# Fitting a minibinder to a plant oxidoreductase

The surface this binder covers has an exposed beta strand at its center, flanked by helices rich in small and nonpolar side chains, with charged residues at the rim. It belongs to a putative oxidoreductase from flowering plants (Mesangiospermae). All structures and binding outcomes here come from computation, and none has been measured.

Target sequence: MAINVRGSATTIKHAARVMVERKIRGSIICTASVAGFVAGCAGHDYTTSKHGLIGLVRSTCSELGAYGIRVNSISPSGVATPLLCRALNKDVSEVEAIGNDSANLKGITLKAGHIAEAAMFLASDESAYISGQNLVVDGGFTVVNRWLKKQAI

Starting binder, 76 residues: SNPHSTVFIAEFNTADELEAALKDHLDKLLKRLKSLPDYSDEFLDLYKDVKEFYNAFLEIARRKKASGPKMALVQI

Predicted complex (target, then binder):
Amino acid sequence: MAINVRGSATTIKHAARVMVERKIRGSIICTASVAGFVAGCAGHDYTTSKHGLIGLVRSTCSELGAYGIRVNSISPSGVATPLLCRALNKDVSEVEAIGNDSANLKGITLKAGHIAEAAMFLASDESAYISGQNLVVDGGFTVVNRWLKKQAI
Amino acid sequence: SNPHSTVFIAEFNTADELEAALKDHLDKLLKRLKSLPDYSDEFLDLYKDVKEFYNAFLEIARRKKASGPKMALVQI
Repeated sequence: MAINVRGSATTIKHAARVMVERKIRGSIICTASVAGFVAGCAGHDYTTSKHGLIGLVRSTCSELGAYGIRVNSISPSGVATPLLCRALNKDVSEVEAIGNDSANLKGITLKAGHIAEAAMFLASDESAYISGQNLVVDGGFTVVNRWLKKQAI
Repeated sequence: SNPHSTVFIAEFNTADELEAALKDHLDKLLKRLKSLPDYSDEFLDLYKDVKEFYNAFLEIARRKKASGPKMALVQI
């Protein structure tokens, strides 16, 4: 976790440098997290690094626009991946049950395929004018406050 | 550079070319992670996370018959 905090800016600069050298008017897609803009769902190092990454996407978008290079992030909520399952000490079914219970969008489980669909869209010319954005793939989890909804305010 | 971060930059004409490029990148990522002085099971799980994402990305590319995206995938 702590190791990732230092390298995000360097990694984006490296991708940008390769694109400029190869004369690629490309799309840089960074995997962030809902922890990049919502606190309390992960450890401090992870949360801070993902907040920083979203900020870096916005900042580098400004510079790279001159080269026709787009920079965006994808921020998923929890996918029952090996890393998350280990962090929670639970199997895939258990992690998915927790996520589904708290989810805003019912009747579907968030999978890596949903994140990959967003990545393919951001890579493609279908998103040609999208840059500097954080695409949240969470079924509305971070938009809807469940406590307030229950109170009918 | 950040040892957990990875960059995949691709232009490809076919899903088979994308698959070959993704597999090559995955092999390099694993080697790099294993060479770190603080290598752990968490790094292996990070590798597996990236592999699952790349497999899903490849499946979508095959389904859509995608070609030639000029992109970089950063910090999977």

The binder's second strand pairs with target residues Ser27 to Thr31, while its first strand lies against target Thr11, Ala15 and Val18. Its second helix runs from target Leu83 to target Met120. Each candidate adds swaps to the template, the best design so far. Residues belong to the binder unless marked as the target's.

## p.Met71Ile

Problem: What does a branched isoleucine do in place of Met71, on the second strand?

Solution: Computed binding is about the same, so the template stays. Methionine touches target Ser27 and Ala123, while isoleucine reaches only the alanine, suggesting that the serine contact adds little.

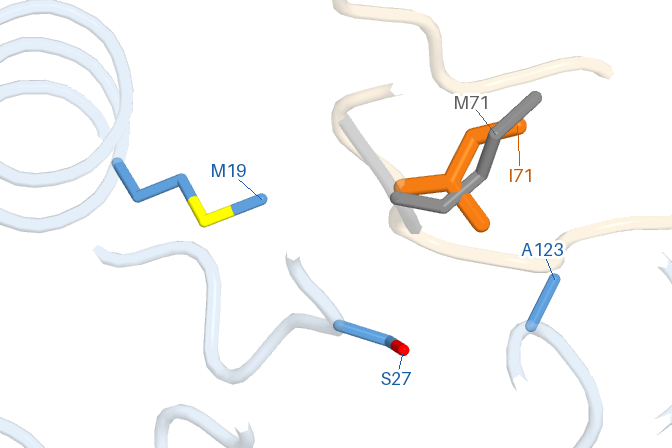
p.Met71Ile near target Met19, Ser27 and Ala123, with the old side chain gray, the new one orange and target residues blue. Only one of the repeated predictions is pictured each time, with dashes for its possible hydrogen bonds; the description keeps to bonds found in a majority of the models.

## p.Ala72Arg

Problem: How does arginine compare with alanine midway along that strand?

Solution: It is predicted to bind worse, and Ala72 stays. Alanine's backbone hydrogen bonds with target Ser27 and Ile29 disappear, and arginine rests against target Ile24 instead. The long, charged side chain probably disrupts strand pairing, a loss that new contacts at Ile76 do not offset.

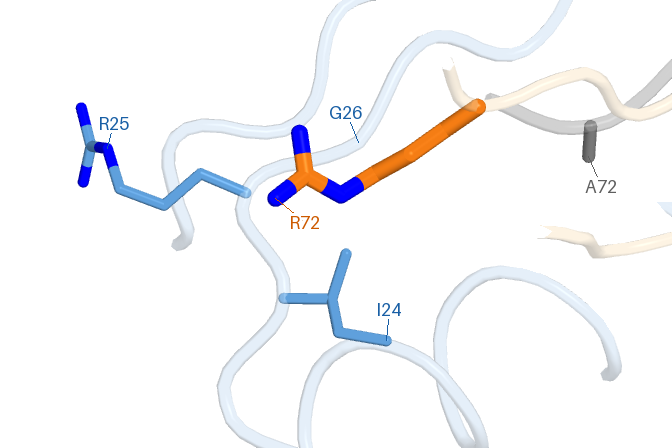
p.Ala72Arg near target Ile24, Arg25 and Gly26, with the old binder overlaid on the new pose.

## p.Leu46Phe

Problem: What happens when an aromatic ring replaces Leu46 in the second helix?

Solution: The swap is expected to enhance affinity, and it enters the template. Leucine only grazes target Leu83, and phenylalanine has no consistent target contact, so direct packing does not explain the gain. Elsewhere, Asp41 gains a salt bridge to target Arg86 and Ala66 meets target Met120, perhaps because the helix settles differently.

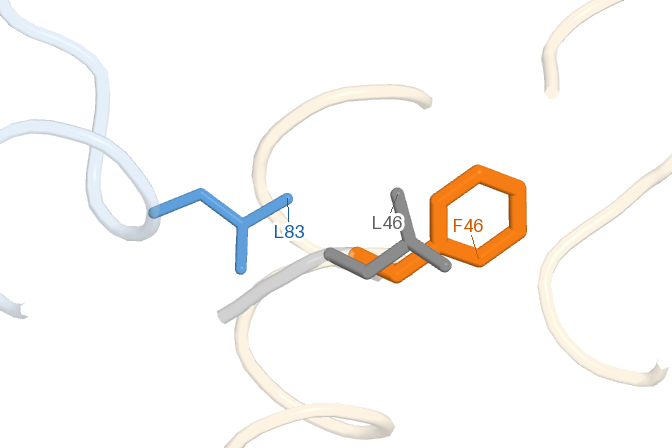
p.Leu46Phe beside target Leu83.

## p.Phe43Asp/p.Glu52Met/p.Ile60Val

Problem: How do these three swaps along the second helix fare together?

Solution: Computed binding goes up, making this the template. Position 43 has no lasting target contact in either form. Met52 keeps glutamate's contact with target Ala112 and adds target Thr81, while Val60, like isoleucine, touches target Ala116, Glu117 and Met120. Phe46 now reaches target Leu83, though Asp41 loses its salt bridge. Methionine may suit its uncharged patch, but no single swap can take the credit.

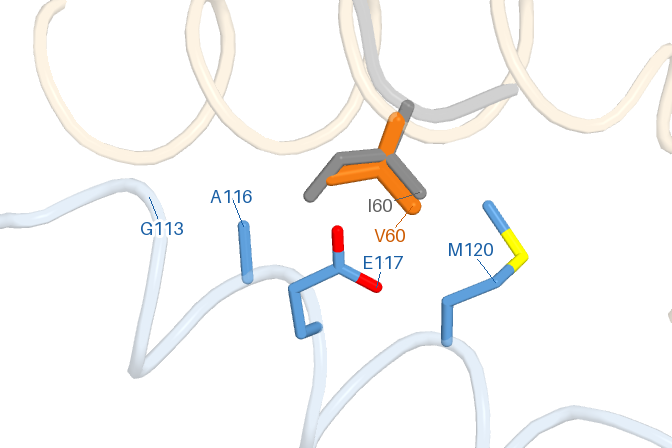
p.Ile60Val among target Gly113, Ala116, Glu117 and Met120.

## p.Pro69Ile

Problem: Does it matter whether the second strand starts with proline or isoleucine?

Solution: The isoleucine candidate is expected to be a stronger binder and becomes the template. Ile69 retains proline's contact with target Ala123 and adds target Ser124, while Ile76 gains target Thr11. Isoleucine favors strand geometry, so it may steady this segment as well as cover more surface.

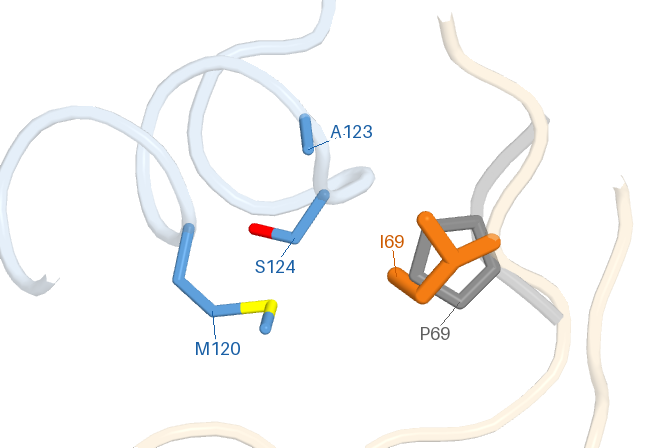
p.Pro69Ile near target Met120, Ala123 and Ser124.

## p.Asp45Met

Problem: What if methionine replaces the charged Asp45 in the second helix?

Solution: The predicted effect is neutral, and Asp45 remains. Both residues lie against target Pro82 and Leu83. Methionine trades the salt bridge with target Arg86 for packing against it, apparently an even exchange.

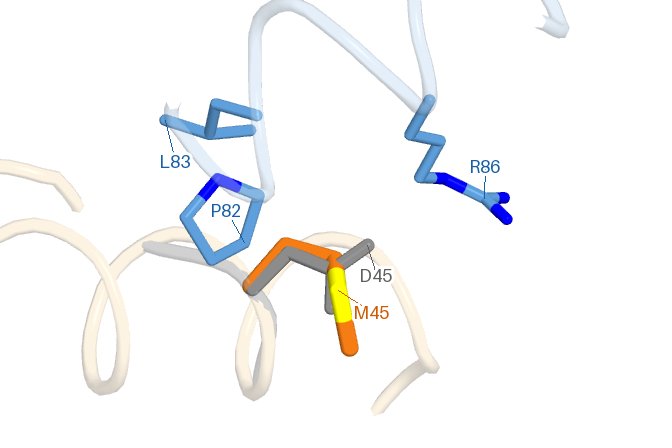
p.Asp45Met beside target Pro82, Leu83 and Arg86.

## p.Met52Ser

Problem: How does a small, polar serine fare at helix position 52?

Solution: Computed binding holds level, and the template keeps Met52. Methionine covers target Thr81 and Ala112, whereas serine just brushes the alanine. That extra coverage therefore seems dispensable here.

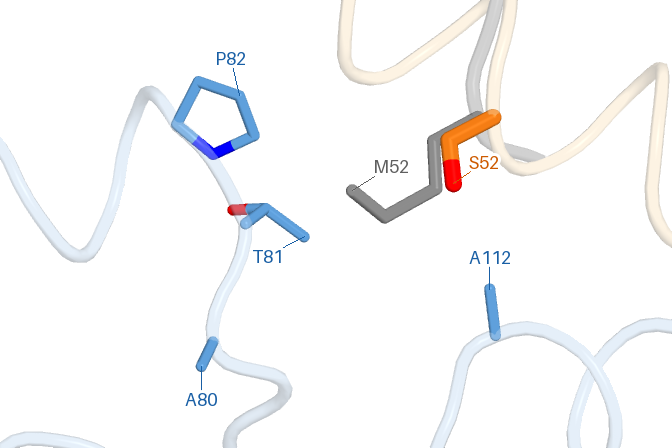
p.Met52Ser near target Ala80, Thr81, Pro82 and Ala112.

## p.Gln75Phe

Problem: What does phenylalanine do in place of Gln75, late in the second strand?

Solution: Expected affinity hardly moves, so Gln75 stays. The ring rests on target Thr31, which glutamine only skims, and Ile76 gains a backbone hydrogen bond to the same residue. Added contacts need not improve a prediction.

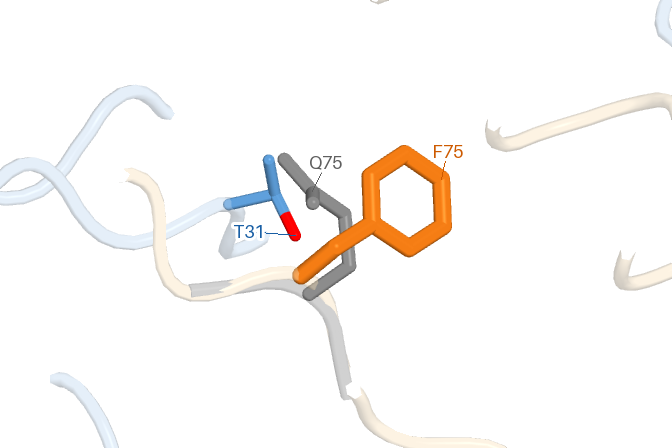
p.Gln75Phe beside target Thr31.

## p.Glu42Trp

Problem: What follows when tryptophan replaces Glu42, early in the second helix?

Solution: The candidate is predicted to bind about as well and is set aside. Glutamate touches target Arg86, while tryptophan spreads over target Leu83, Arg86 and Ala87, and Asp41 regains its salt bridge. The contacts do not explain why no gain follows.

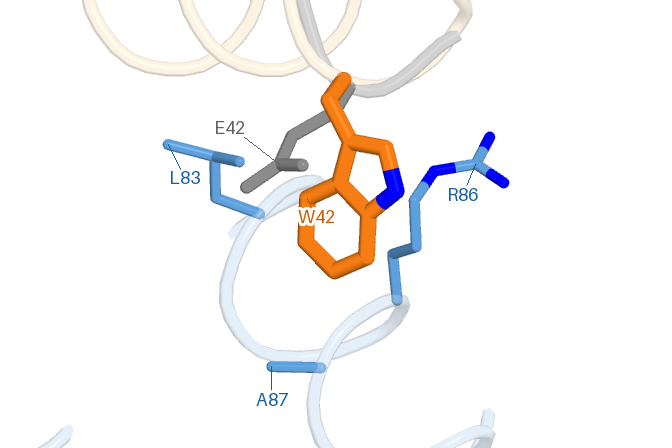
p.Glu42Trp near target Leu83, Arg86 and Ala87.

## p.Asp45Glu

Problem: Does lengthening the acidic side chain at helix position 45 matter?

Solution: Predicted binding is essentially unchanged, as is the template. Glutamate keeps the contacts with target Pro82 and Leu83 but loses the salt bridge to target Arg86. As with methionine, the bridge looks optional, perhaps because water competes for charges at the rim.

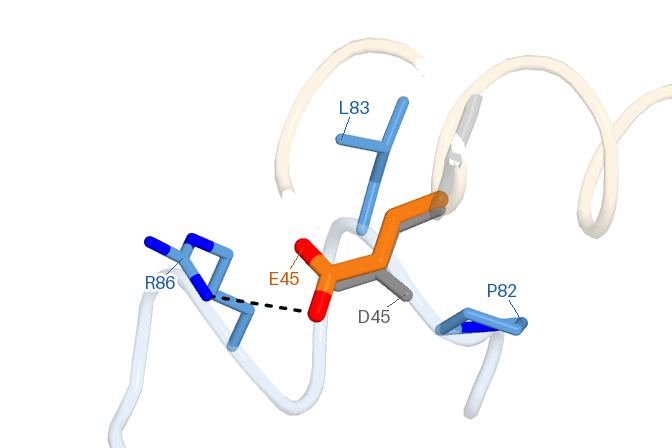
p.Asp45Glu beside target Pro82, Leu83 and Arg86.

## p.Glu11Ser

Problem: What happens when Glu11, on the first strand, shrinks to serine?

Solution: Computed binding stays about level, and Glu11 is retained. Both side chains touch target Ile24, a nonpolar partner that offers glutamate's charge nothing to pair with.

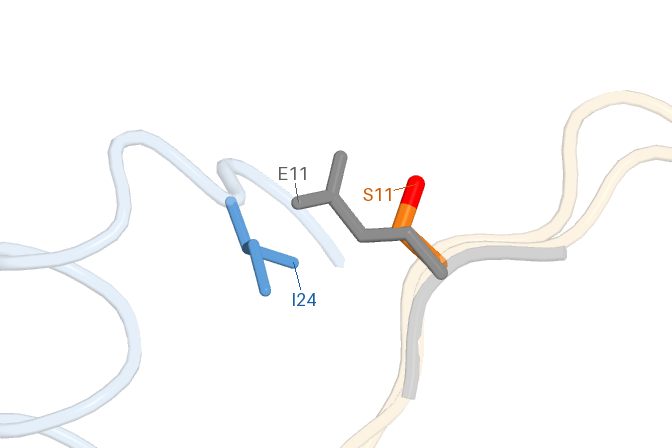
p.Glu11Ser beside target Ile24.

## p.Val7Asp/p.Lys70Thr/p.Ile76Gln

Problem: How do polar replacements in both strands and the tail fare together?

Solution: Their predicted effect is neutral, and none is kept. Asp7 loses valine's contact with target Ala15 but hydrogen bonds to target His14. Thr70 preserves lysine's backbone pairing with target Ser27 and adds a contact with target Gly26. Gln76 exchanges packing against target Ser8 and Thr11 for hydrogen bonds to target Ser8 and Ser49. The new bonds may merely repay the cost of stripping water from polar groups.

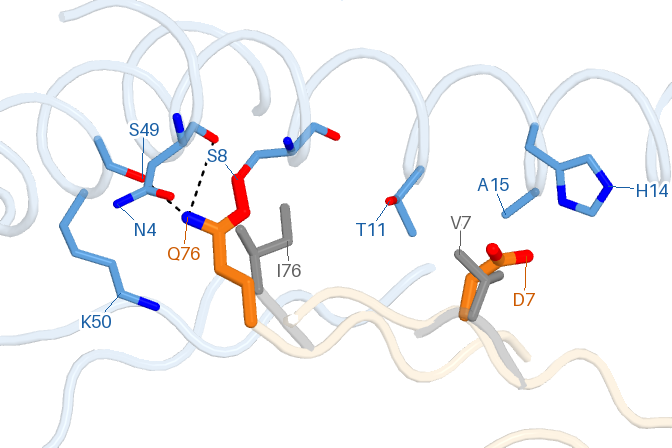
p.Val7Asp/p.Ile76Gln near target Ser8, Thr11, His14, Ala15, Ser49 and Lys50.

## p.Met71Ile/p.Val74Ser/p.Ile76Asn

Problem: What if Ile71 comes with polar residues in the second strand and tail?

Solution: Expected affinity is similar, so the template stands. Position 71 still touches target Ala123. Ser74 hydrogen bonds to target Thr11, where valine packs, and keeps the backbone pairing with target Ile29 and Thr31. Asn76 trades isoleucine's packing for a hydrogen bond to target Ser8. These target hydroxyl residues seem to accept polar or nonpolar neighbors.

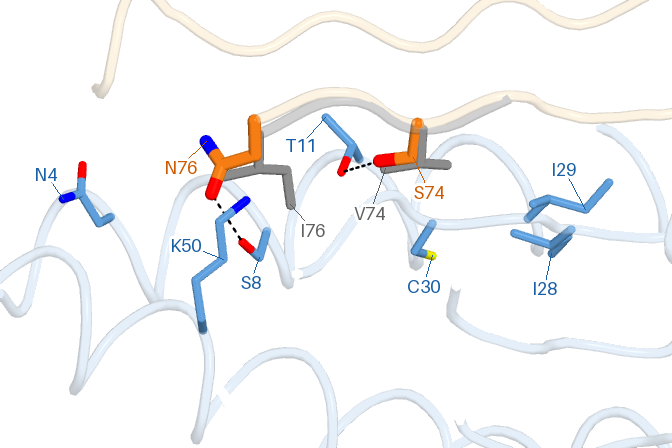
p.Val74Ser/p.Ile76Asn near target Ser8, Thr11, Ile29, Cys30 and Lys50.

## p.Phe8Leu/p.Ser67Thr/p.Ile76Asn

Problem: How does Asn76 fare alongside conservative swaps in the first strand and a loop?

Solution: Computed binding barely changes, and the swaps are dropped. Positions 8 and 67 lack stable target contacts before and after. Asn76 again bonds to target Ser8, this time losing the backbone hydrogen bond to target Lys50 along with isoleucine's packing. The tail appears tolerant.

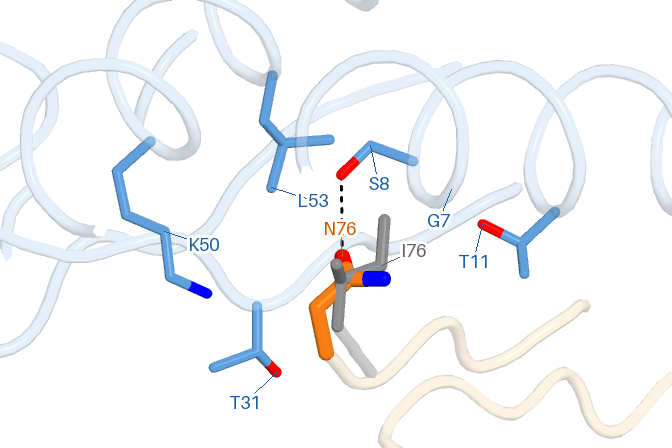
p.Ile76Asn near target Ser8, Thr11 and Lys50.

## p.Ala72Trp

Problem: What does a large aromatic residue do at position 72 of the second strand?

Solution: It is expected to reduce affinity, so Ala72 stays. Tryptophan preserves alanine's strand pairing and contact with target Ile28, and adds target Ala15, Val18 and Met19. However, Val7 loses target Ala15, Ile9 loses target Val18, and Ile76 loses target Thr11. The ring probably crowds its neighbors away from the target helix.

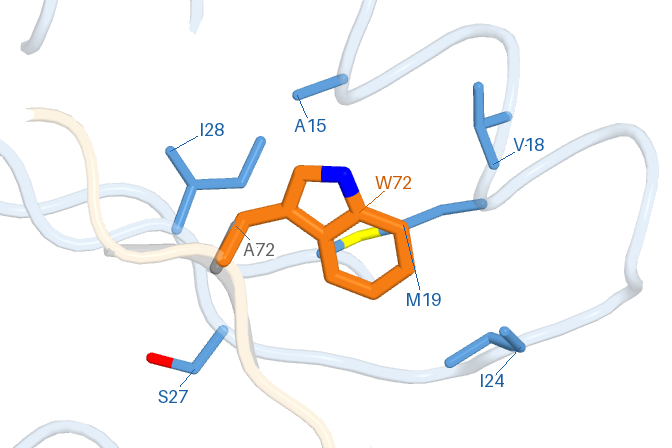
p.Ala72Trp among target Ala15, Val18, Met19 and Ile28.

## p.Met71Ile

Problem: How does isoleucine alone fare at position 71, now that the strand carries Ile69?

Solution: The predicted effect is again neutral, and Met71 stays. Either side chain gives target Ala123 a nonpolar partner.

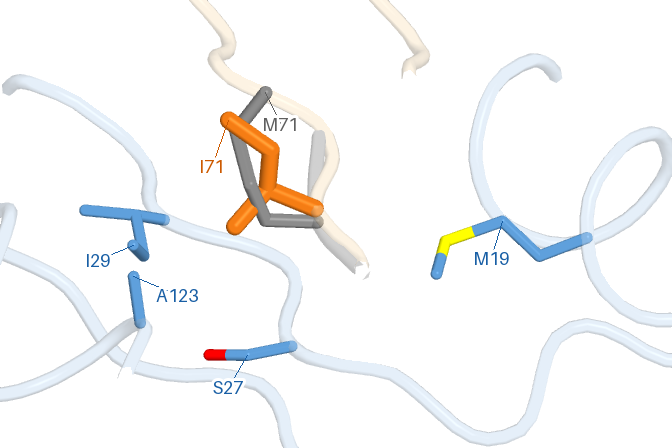
p.Met71Ile near target Met19, Ser27, Ile29 and Ala123.

## p.Met71Leu

Problem: What about leucine, which branches farther from the backbone, at the same position?

Solution: This candidate is predicted to bind much like the template, which is retained. Leucine takes over methionine's contact with target Ala123, suggesting that exact shape matters little among these similarly sized residues.

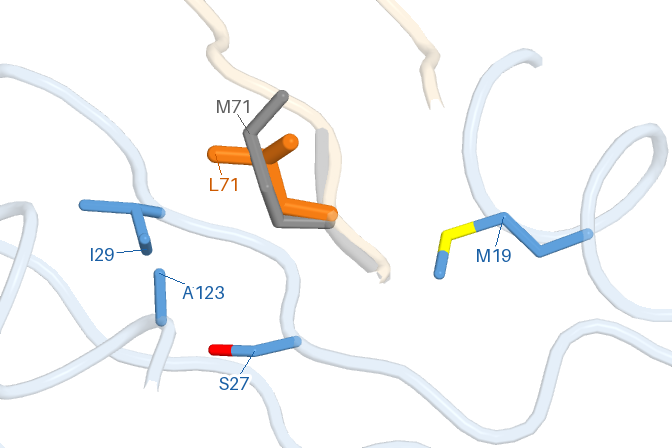
p.Met71Leu near target Met19, Ser27, Ile29 and Ala123.

## p.Val60Met

Problem: What changes when a longer, flexible methionine replaces Val60 in the second helix?

Solution: Computed binding is about equal, and Val60 remains. Methionine keeps the contacts with target Glu117 and Met120 but loses target Ala116. The site seems to accommodate more than one nonpolar shape.

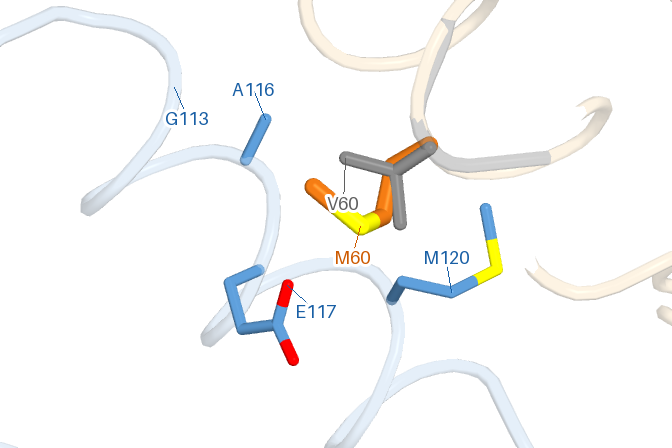
p.Val60Met among target Gly113, Ala116, Glu117 and Met120.

## p.Glu42Tyr

Problem: How does tyrosine compare with glutamate at helix position 42?

Solution: No real change in affinity is expected, so Glu42 stays. The contact shifts from target Arg86 to target Leu83. As with tryptophan, the ring may be too exposed here to contribute much.

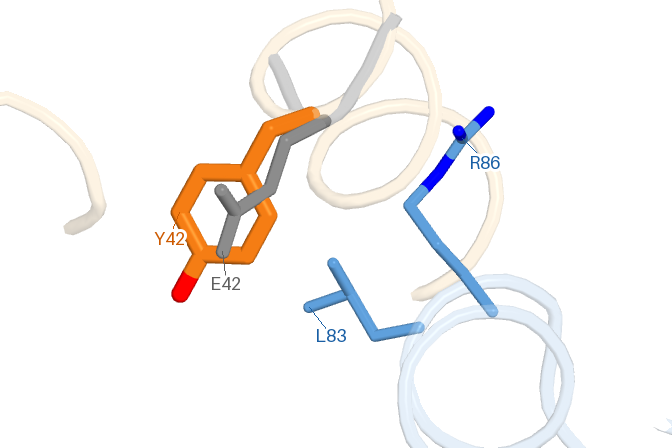
p.Glu42Tyr beside target Leu83 and Arg86.

## The resulting design

The best design overall carries p.Phe43Asp/p.Leu46Phe/p.Glu52Met/p.Ile60Val/p.Pro69Ile and is predicted to bind far better than the start.

Its sequence: SNPHSTVFIAEFNTADELEAALKDHLDKLLKRLKSLPDYSDEDLDFYKDVKMFYNAFLEVARRKKASGIKMALVQI

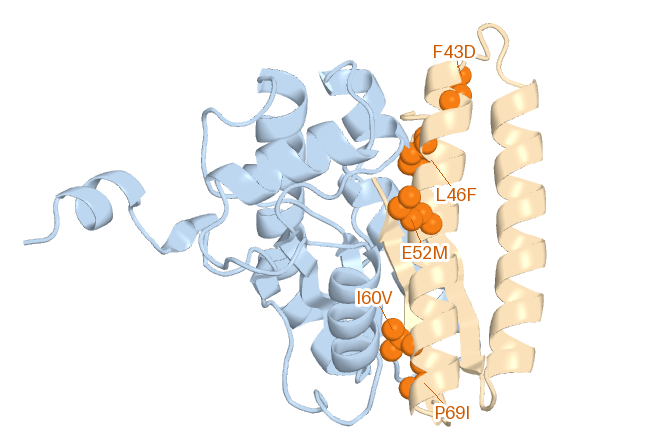
The whole complex, with the target pale blue, the binder pale orange and side chains that differ from the start as orange spheres.

## What this target wants from a binder

The predictions favor a strand whose backbone, at positions 70, 72 and 74, pairs with target Ser27, Ile29 and Thr31. Isoleucine is preferred to proline at 69, and a medium-sized nonpolar residue serves at 71. Alongside, Val7 and Ile9 cover the target helix from Thr11 to Val18.

On the second helix, phenylalanine is preferred to leucine at 46. Phe53, Phe57 and Val60 present a nonpolar face to the target around Ala116 and Met120. Asp49 hydrogen bonds to target Thr81 and the backbone of target Leu83, while Arg63 and Lys64 form salt bridges with target Glu117. Positions 49, 53, 57, 63 and 64 are never varied, so their importance is inferred from the modelled contacts alone.

The predictions argue against bulk at position 72, where alanine outperforms both arginine and tryptophan. They also offer little reason to chase extra contacts with aromatic rings at 42 or 75, or with hydrogen bonds from the tail.